# Reading the interface of a minibinder against YybR

The target was YybR, a putative bacterial helix-turn-helix transcriptional regulator, and the binder was a 93-residue miniprotein.

Target sequence: MPTHQASIKKSGEKLVDKIKRGDVLEKECPSREILRNVTSKWGVLTLLALYGGDSARFSVLRRRVSGISEKMLSQTLQALEADGFIKRTAYQVTPLHVEYSLTIMGEEVAARILELAGWIEVNVPDILEHRQAYQAQNETV

Starting design: GDDEEEAEIMAAAREYAAKAKAVENGESDDDMSVEDKMVIIQDKVLDAVEKLLALGKKKSIVRIYKLLKNAGLEELTEVAKSFMELNGISEDQ

Here is the predicted structure of the unmutated complex.
Amino acid sequence: MPTHQASIKKSGEKLVDKIKRGDVLEKECPSREILRNVTSKWGVLTLLALYGGDSARFSVLRRRVSGISEKMLSQTLQALEADGFIKRTAYQVTPLHVEYSLTIMGEEVAARILELAGWIEVNVPDILEHRQAYQAQNETV
Amino acid sequence: GDDEEEAEIMAAAREYAAKAKAVENGESDDDMSVEDKMVIIQDKVLDAVEKLLALGKKKSIVRIYKLLKNAGLEELTEVAKSFMELNGISEDQ
Repeated sequence: MPTHQASIKKSGEKLVDKIKRGDVLEKECPSREILRNVTSKWGVLTLLALYGGDSARFSVLRRRVSGISEKMLSQTLQALEADGFIKRTAYQVTPLHVEYSLTIMGEEVAARILELAGWIEVNVPDILEHRQAYQAQNETV
Repeated sequence: GDDEEEAEIMAAAREYAAKAKAVENGESDDDMSVEDKMVIIQDKVLDAVEKLLALGKKKSIVRIYKLLKNAGLEELTEVAKSFMELNGISEDQ
């Protein structure tokens, strides 16, 4: 999937038309489920925890993704592995263990997620200012 | 302190063994696959023995190995055993 809303104005064939034809806005399209898996809270955080680093064991990831339950991390890893973003490697060397790492495709999607997270971080002050103004305008007391 | 942390790790290791037996017996009540459950438990055992090594508690690592061996948990026993071999820890310690 190419770019988000902000780039629509620049494409020759409008990105809006590609998205509509390419299914992400359609209820039944496969890209919706893929998008959900990589943009969910735990999907985002798991991908970022693995980005740019070496492989990691489950307990290491759970510590890096603060607040995630064991079940939720397992489900997140399974979904991302099924979509080809993460690989599980069983090491038969001492000590015996399993590690998770990003595939090439996982590195690519994590980089895009990191760009989104970076944009949010830069814009937090403006966003919070707008949120606070909105809340103040809508309060009656 | 170190002794309190050790006690917590040892209590958790007993729980890991019990959970592993439940998984092998088909008694686990969640929807994860048997394979995924065992990978998680294996990783917890490894994490436990690593923490004990950092605390200097080699005897407790041997106790975990014996706990797993006595429970007949072959794959978990091999995780603990291979960790002990890597770190020069003897069963007789």

All structures were models, and all effects on binding were predicted from them rather than measured.

The starting design met the target mainly through helix 2. At its centre, binder D43 lay against target R57, F58 and S59, while binder D47 and E50 added salt bridges to R57. Binder I40 rested on target F58 and E70, binder K44 paired with target E70, and binder E35 and D36 paired with target R88. Helix 4 supplied a second patch, where binder S82, F83 and L86 leaned on the target loop from T94 to L96.

Each variant was made from, and compared with, the working design, meaning the best one up to that point. Mutations always refer to the binder.

## 1. D43→Q

When D43→Q was applied, contact with the target was predicted to weaken sharply. The aspartate had formed a salt bridge with target R57 and hydrogen bonds with target S59, including its backbone. Glutamine is longer and may not have fitted so close to the target's main chain, although the variant could not be placed reliably enough to tell. The starting design was kept.

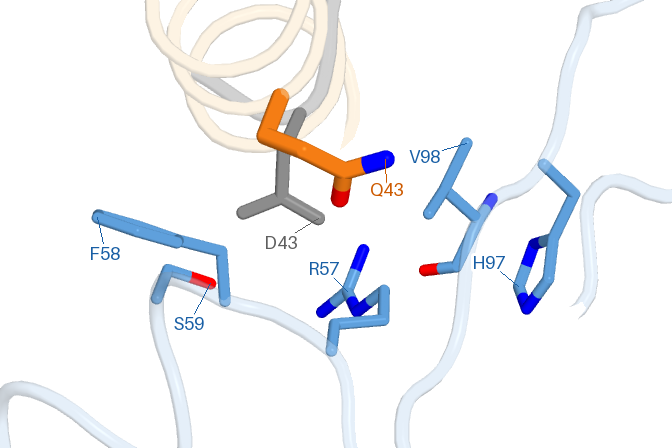
D43→Q near target R57, F58 and S59, with the old side chain gray, the new one orange and target residues blue. These views use one predicted model apiece and draw its polar contacts as dashes; some don't hold up in repeat predictions, and the text doesn't count them.

## 2. E8→K, L46→I and L86→N

Predicted binding with E8→K, L46→I and L86→N held. Binder position 8 had no lasting contact either way. I46 kept target R57 but let go of P95 and H97, and N86 kept target T94 but lost P95. The leucines' extra contacts therefore seemed dispensable in this combination. None of the mutations was carried forward.

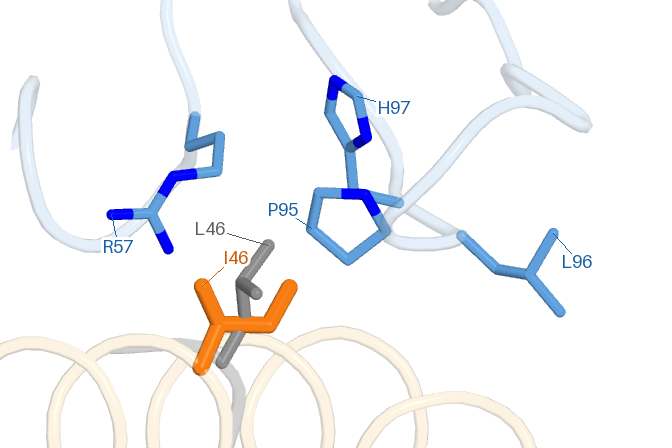
L46→I beside target R57, P95 and H97.

## 3. M32→Q, V39→A and K51→L

With M32→Q, V39→A and K51→L applied, modelled binding was reduced, and the binder's placement became uncertain. M32 had rested on target S74 and V39 on target V98, while K51 had no regular partner. Making one contact polar and shrinking another plausibly cost packing, but the effects could not be separated. The variant was dropped.

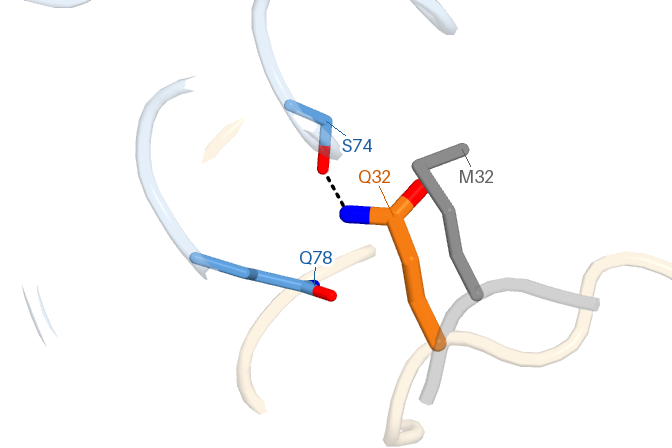
M32→Q beside target S74 and Q78.

## 4. E75→K

The E75→K variant showed improved predicted binding and became the working design. Neither residue at this helix 4 position touched the target consistently, so the contacts did not explain the gain.

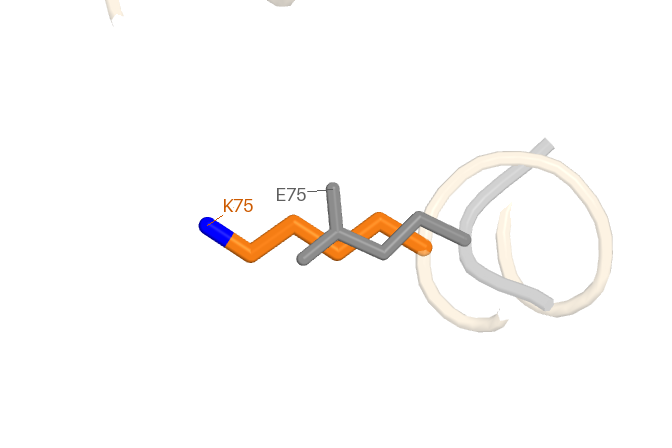
E75→K, with no target residue close enough to draw.

## 5. D43→S

With D43→S, the binder appeared to bind more tightly in the model. Serine gave up the salt bridge to target R57 but hydrogen-bonded with R57, S59 and the backbone of F58. Nearby, binder Q42 gained contact with target H97 and a hydrogen bond to the backbone of target V98, and binder D47 gained one to target S59.

A smaller polar side chain probably let helix 2 settle closer, which would also fit the poor result with glutamine. S43 was carried forward.

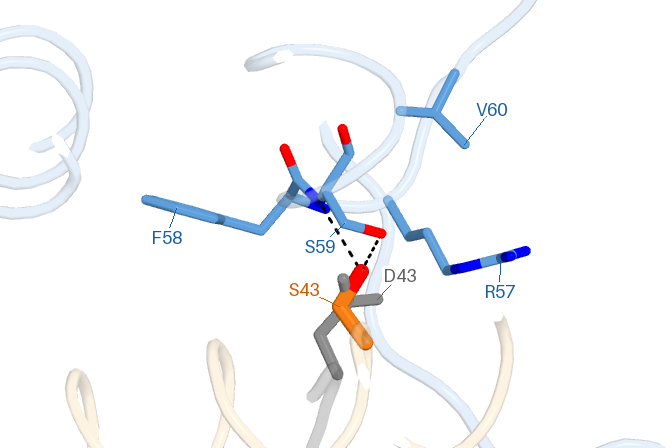
D43→S against target R57, F58, S59 and V60.

## 6. S82→W

Basically, S82→W pushed predicted binding far downward. The serine had nestled against target T94, P95 and L96 and hydrogen-bonded to the L96 backbone. No dependable arrangement emerged with tryptophan, whose large rings probably had no room against this loop. S82 stayed.

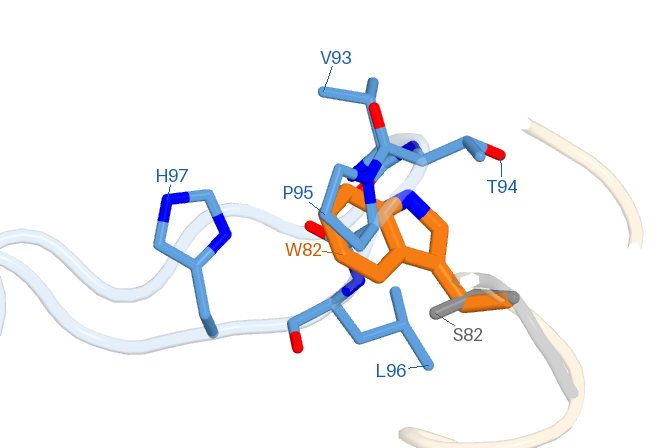
S82→W, laid onto the earlier design's pose, beside target T94, P95 and L96.

## 7. D36→R, K44→Y and T77→A

When D36→R, K44→Y and T77→A were applied, contact with the target was predicted to strengthen. R36 traded a salt bridge with target R88 for one with target E81 and touched target Q78, although it placed positive charge near R88. Y44 replaced lysine's salt bridge to target E70 with packing against target F58, S59 and E70 and a hydrogen bond to target R62.

Binder position 77 had no stable contact, and binder D31 lost a salt bridge to target K71. Tyrosine's broad ring and hydroxyl offered a plausible source of the gain, but were not tested alone. All three mutations were kept.

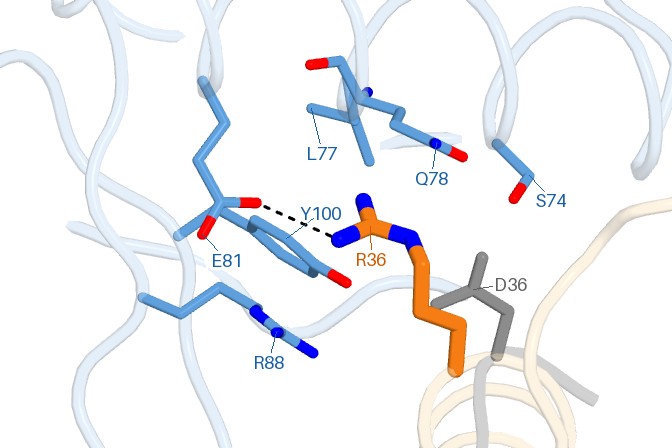
D36→R among target Q78, E81 and R88.

## 8. A7→E

Computed binding with A7→E held. This helix 1 position made no persistent contact before or after, consistent with the new charge mattering little. The working design was unchanged.

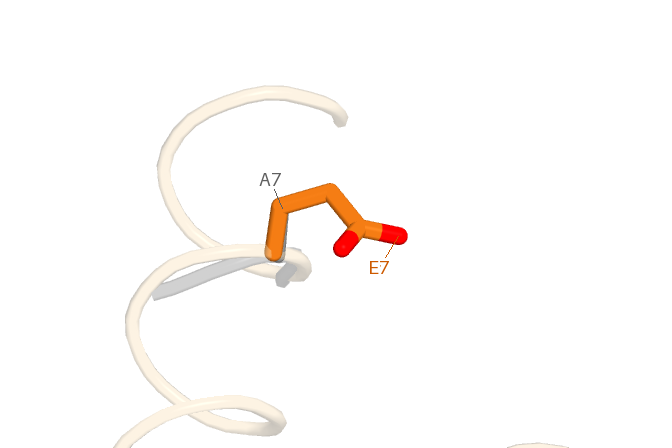
A7→E, with no target residue near enough to show.

## 9. V79→I

With V79→I applied, predicted binding was maintained. Isoleucine's extra carbon turned a glancing contact with target L96 into a fuller one, but binder S82 lost its contact with target P95. The two changes may have cancelled, and V79 was retained.

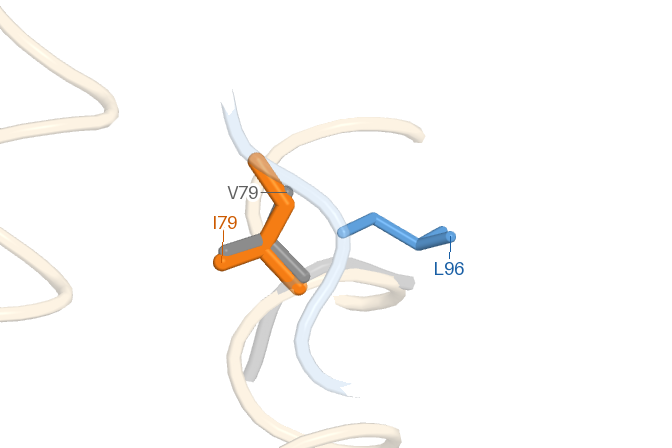
V79→I beside target L96.

## 10. F83→H

The F83→H variant showed essentially unchanged binding in the model. Histidine sat against target P95, which phenylalanine had only grazed in the working design, while binder L46 lost touch with that proline. Either flat ring seemed acceptable here, and F83 stayed.

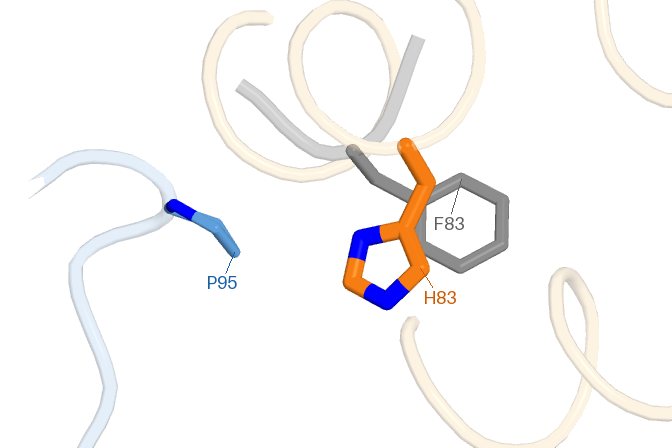
F83→H beside target P95.

## 11. M32→I, E35→D and R36→K

With M32→I, E35→D and R36→K, the binder was predicted to bind far less tightly and found no well-defined position. M32 had touched target S74, E35 had paired with target R88, and R36 with target E81. Each mutation preserved charge or hydrophobicity but shortened the side chain, so reach or shape may have mattered. No single mutation could be blamed, and all were discarded.

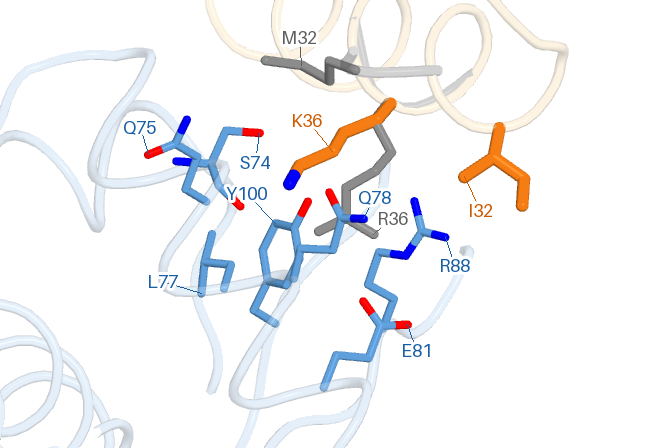
R36→K and M32→I, laid onto the earlier design's pose, near target S74, Q78, E81 and R88.

## 12. S43→L, S82→I and E85→S

Together, S43→L, S82→I and E85→S pushed predicted binding steeply downward, leaving no trustworthy model of the complex. E85 had lacked a steady partner, but both serines had hydrogen-bonded to target backbone, S43 at F58 and S59 and S82 at L96. Their replacements added bulk and removed the hydroxyls, so either could have disrupted a close fit. The variant was set aside.

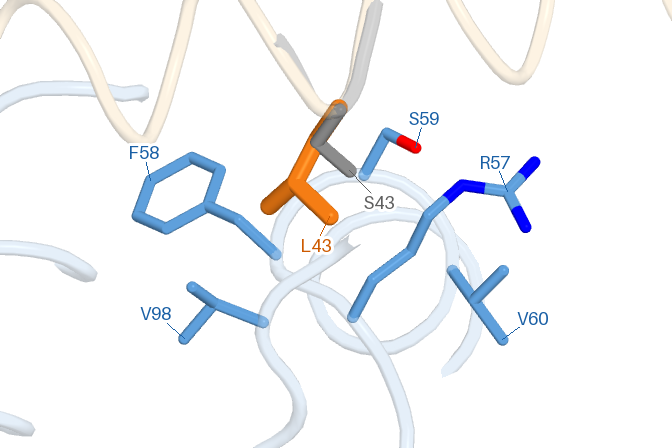
S43→L, laid onto the earlier design's pose, against target R57, F58 and S59.

## 13. K19→R, R36→D and L86→A

When K19→R, R36→D and L86→A were applied, contact with the target was expected to strengthen. R19 reached from helix 1 to form a salt bridge with target E70, where lysine had made no lasting contact. D36 gave up target Q78 and E81 but restored the salt bridge with target R88, removing a close approach of like charges. A86 sat against target T94, whereas leucine had only brushed T94 and P95.

Elsewhere, binder S43 gained packing with target S59 and binder Y44 a hydrogen bond to target E70, while Y44 lost target F58 and binder L46 lost target P95. The credit could not be divided, and all three mutations were carried forward.

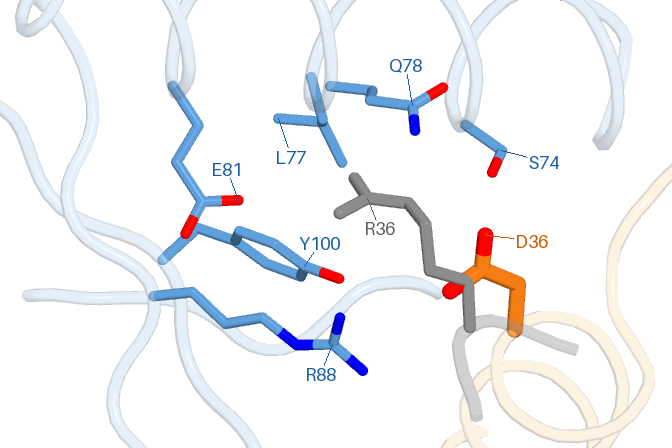
R36→D among target Q78, E81 and R88.

## 14. D47→E

Predicted binding with D47→E worsened. Aspartate had bridged target R57 and R63 while hydrogen-bonding to target S59, and glutamate kept only R63. Binder S43 also lost its backbone hydrogen bond to target R57 and its packing with R57 and S59, although binder L46 regained target P95. Since the charge was the same, the extra length was the likely problem. D47 stayed.

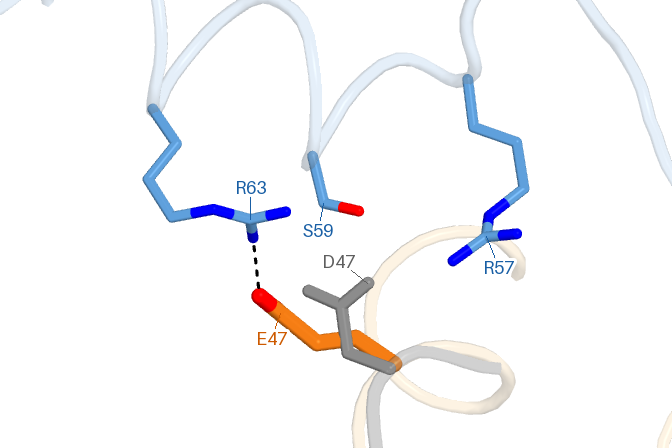
D47→E beside target R57, S59 and R63.

## 15. E85→N

With E85→N applied, modelled binding was maintained. Glutamate had only skimmed target T94, and asparagine made no regular contact, so there was apparently little to lose. The mutation was not kept.

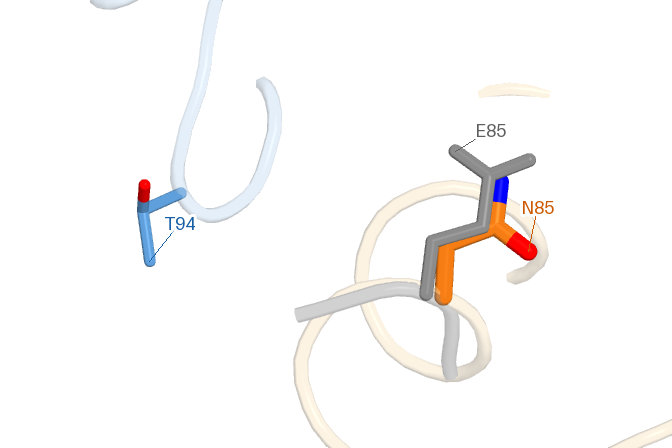
E85→N near target T94.

## 16. R19→K, S43→D and F83→Y

The variant with R19→K, S43→D and F83→Y showed greatly reduced predicted binding. K19 still paired with target E70, and Y83 still lay on target P95. D43 recovered its salt bridge with target R57, but hydrogen bonds from binder Q42, Y44 and D47 to target V98, E70 and S59, respectively, disappeared. Binder K51 also came near the like-charged target R63.

Some new packing by binder Y44 and D47 did not compensate. Because the losses undid gains seen in variant 5, S43→D was the leading suspect. The variant was dropped.

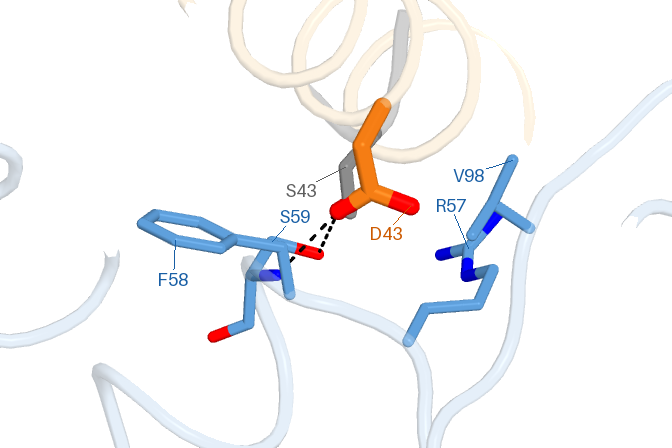
S43→D beside target R57, F58, S59 and V98.

## 17. I40→N, S43→T and L46→V

With I40→N, S43→T and L46→V, the modelled binder appeared to bind much less tightly and could not be positioned with confidence. Asparagine put a polar group where I40 had covered target F58 and E70. Threonine added a methyl at the snug site beside target S59, and valine shortened the side chain that had reached target R57 and H97. Any of these could have contributed, and none was kept.

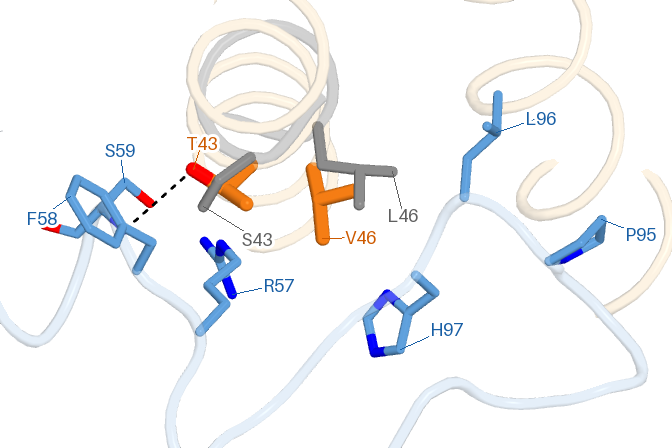
S43→T and L46→V near target R57, F58, S59 and H97.

## 18. R19→K, S43→D and Y44→K

In combination, R19→K, S43→D and Y44→K pushed computed binding far downward. K19 lost its hold on target E70. K44 paired with E70 but lacked tyrosine's packing and its hydrogen bond to target R62. D43 again bridged to target R57, and again binder Q42 and D47 lost their hydrogen bonds to target V98 and S59. The new salt bridges seemed a poor exchange for that network, and the working design stood.

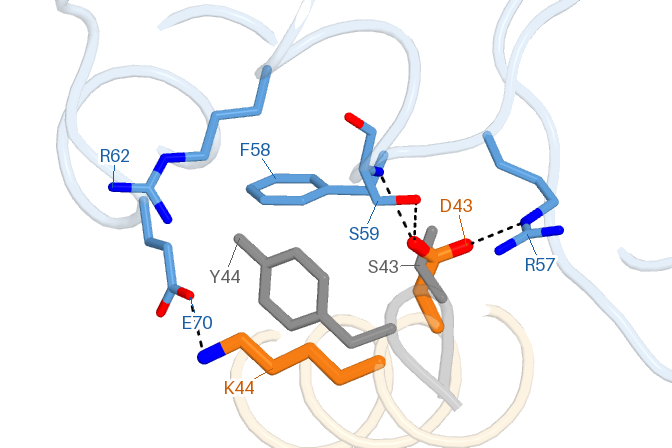
S43→D and Y44→K near target R57, S59, R62 and E70.

## 19. Y44→K, L46→I and F83→Y

When Y44→K, L46→I and F83→Y were applied, contact with the target was predicted to weaken. K44 formed a salt bridge with target E70 but brought positive charge close to target R62, whereas tyrosine had hydrogen-bonded to both. I46 kept leucine's partners, and Y83 left target P95 for a faint contact with target H97. The lysine was a plausible cause, though it was not isolated. The variant was not adopted.

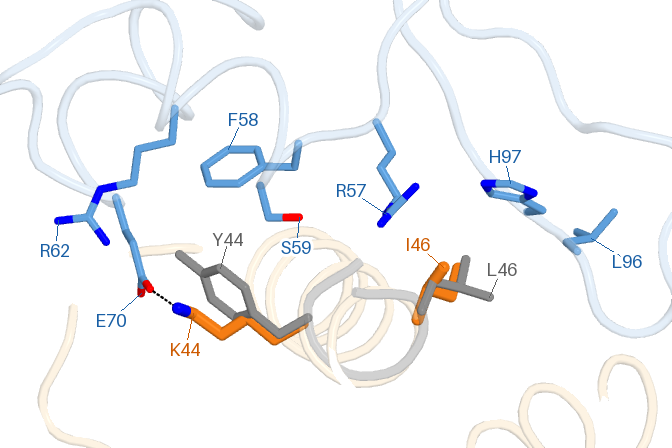
Y44→K and L46→I near target R57, R62, E70 and H97.

## The best design and what the target favored

Variant 13 was the best overall, with far better predicted binding than the start and a confidently modelled interface. It carried K19→R, D43→S, K44→Y, E75→K, T77→A and L86→A, with position 36 back at aspartate.

Final design: GDDEEEAEIMAAAREYAARAKAVENGESDDDMSVEDKMVIIQSYVLDAVEKLLALGKKKSIVRIYKLLKNAGLEKLAEVAKSFMEANGISEDQ

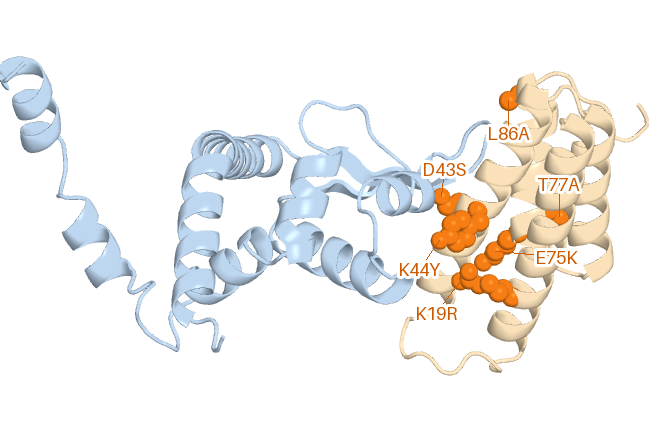
The final complex, with the target pale blue, the binder pale orange and side chains that differ from the start as orange spheres.

The predictions favored a helix lying close against target R57, F58 and S59. The clearest preferences, each backed by a single mutation, were a small polar serine at binder position 43 and a short acid, aspartate, at 47 to bridge target R57 and R63. On helix 4, they favored keeping serine at 82, against the backbone of target L96. Lysine at binder position 75 also helped, for no reason visible in the contacts.

Evidence from combined mutations was less direct. It pointed to tyrosine at binder position 44, between target R62 and E70, and to keeping hydrophobic M32, V39 and I40. The best design also paired binder R19, D31, D36 and E50 with target E70, K71, R88 and R57, respectively, although arginine at 36 had featured in an improved variant too. Binder positions 46, 79, 83, 85 and 86 each tolerated some change.

The predictions argued against bulk at binder positions 43 and 82, a longer acid at 47 and, more tentatively, positive charge beside target R62. At position 43 especially, they favored a close, hydrogen-bonded fit over an obvious salt bridge.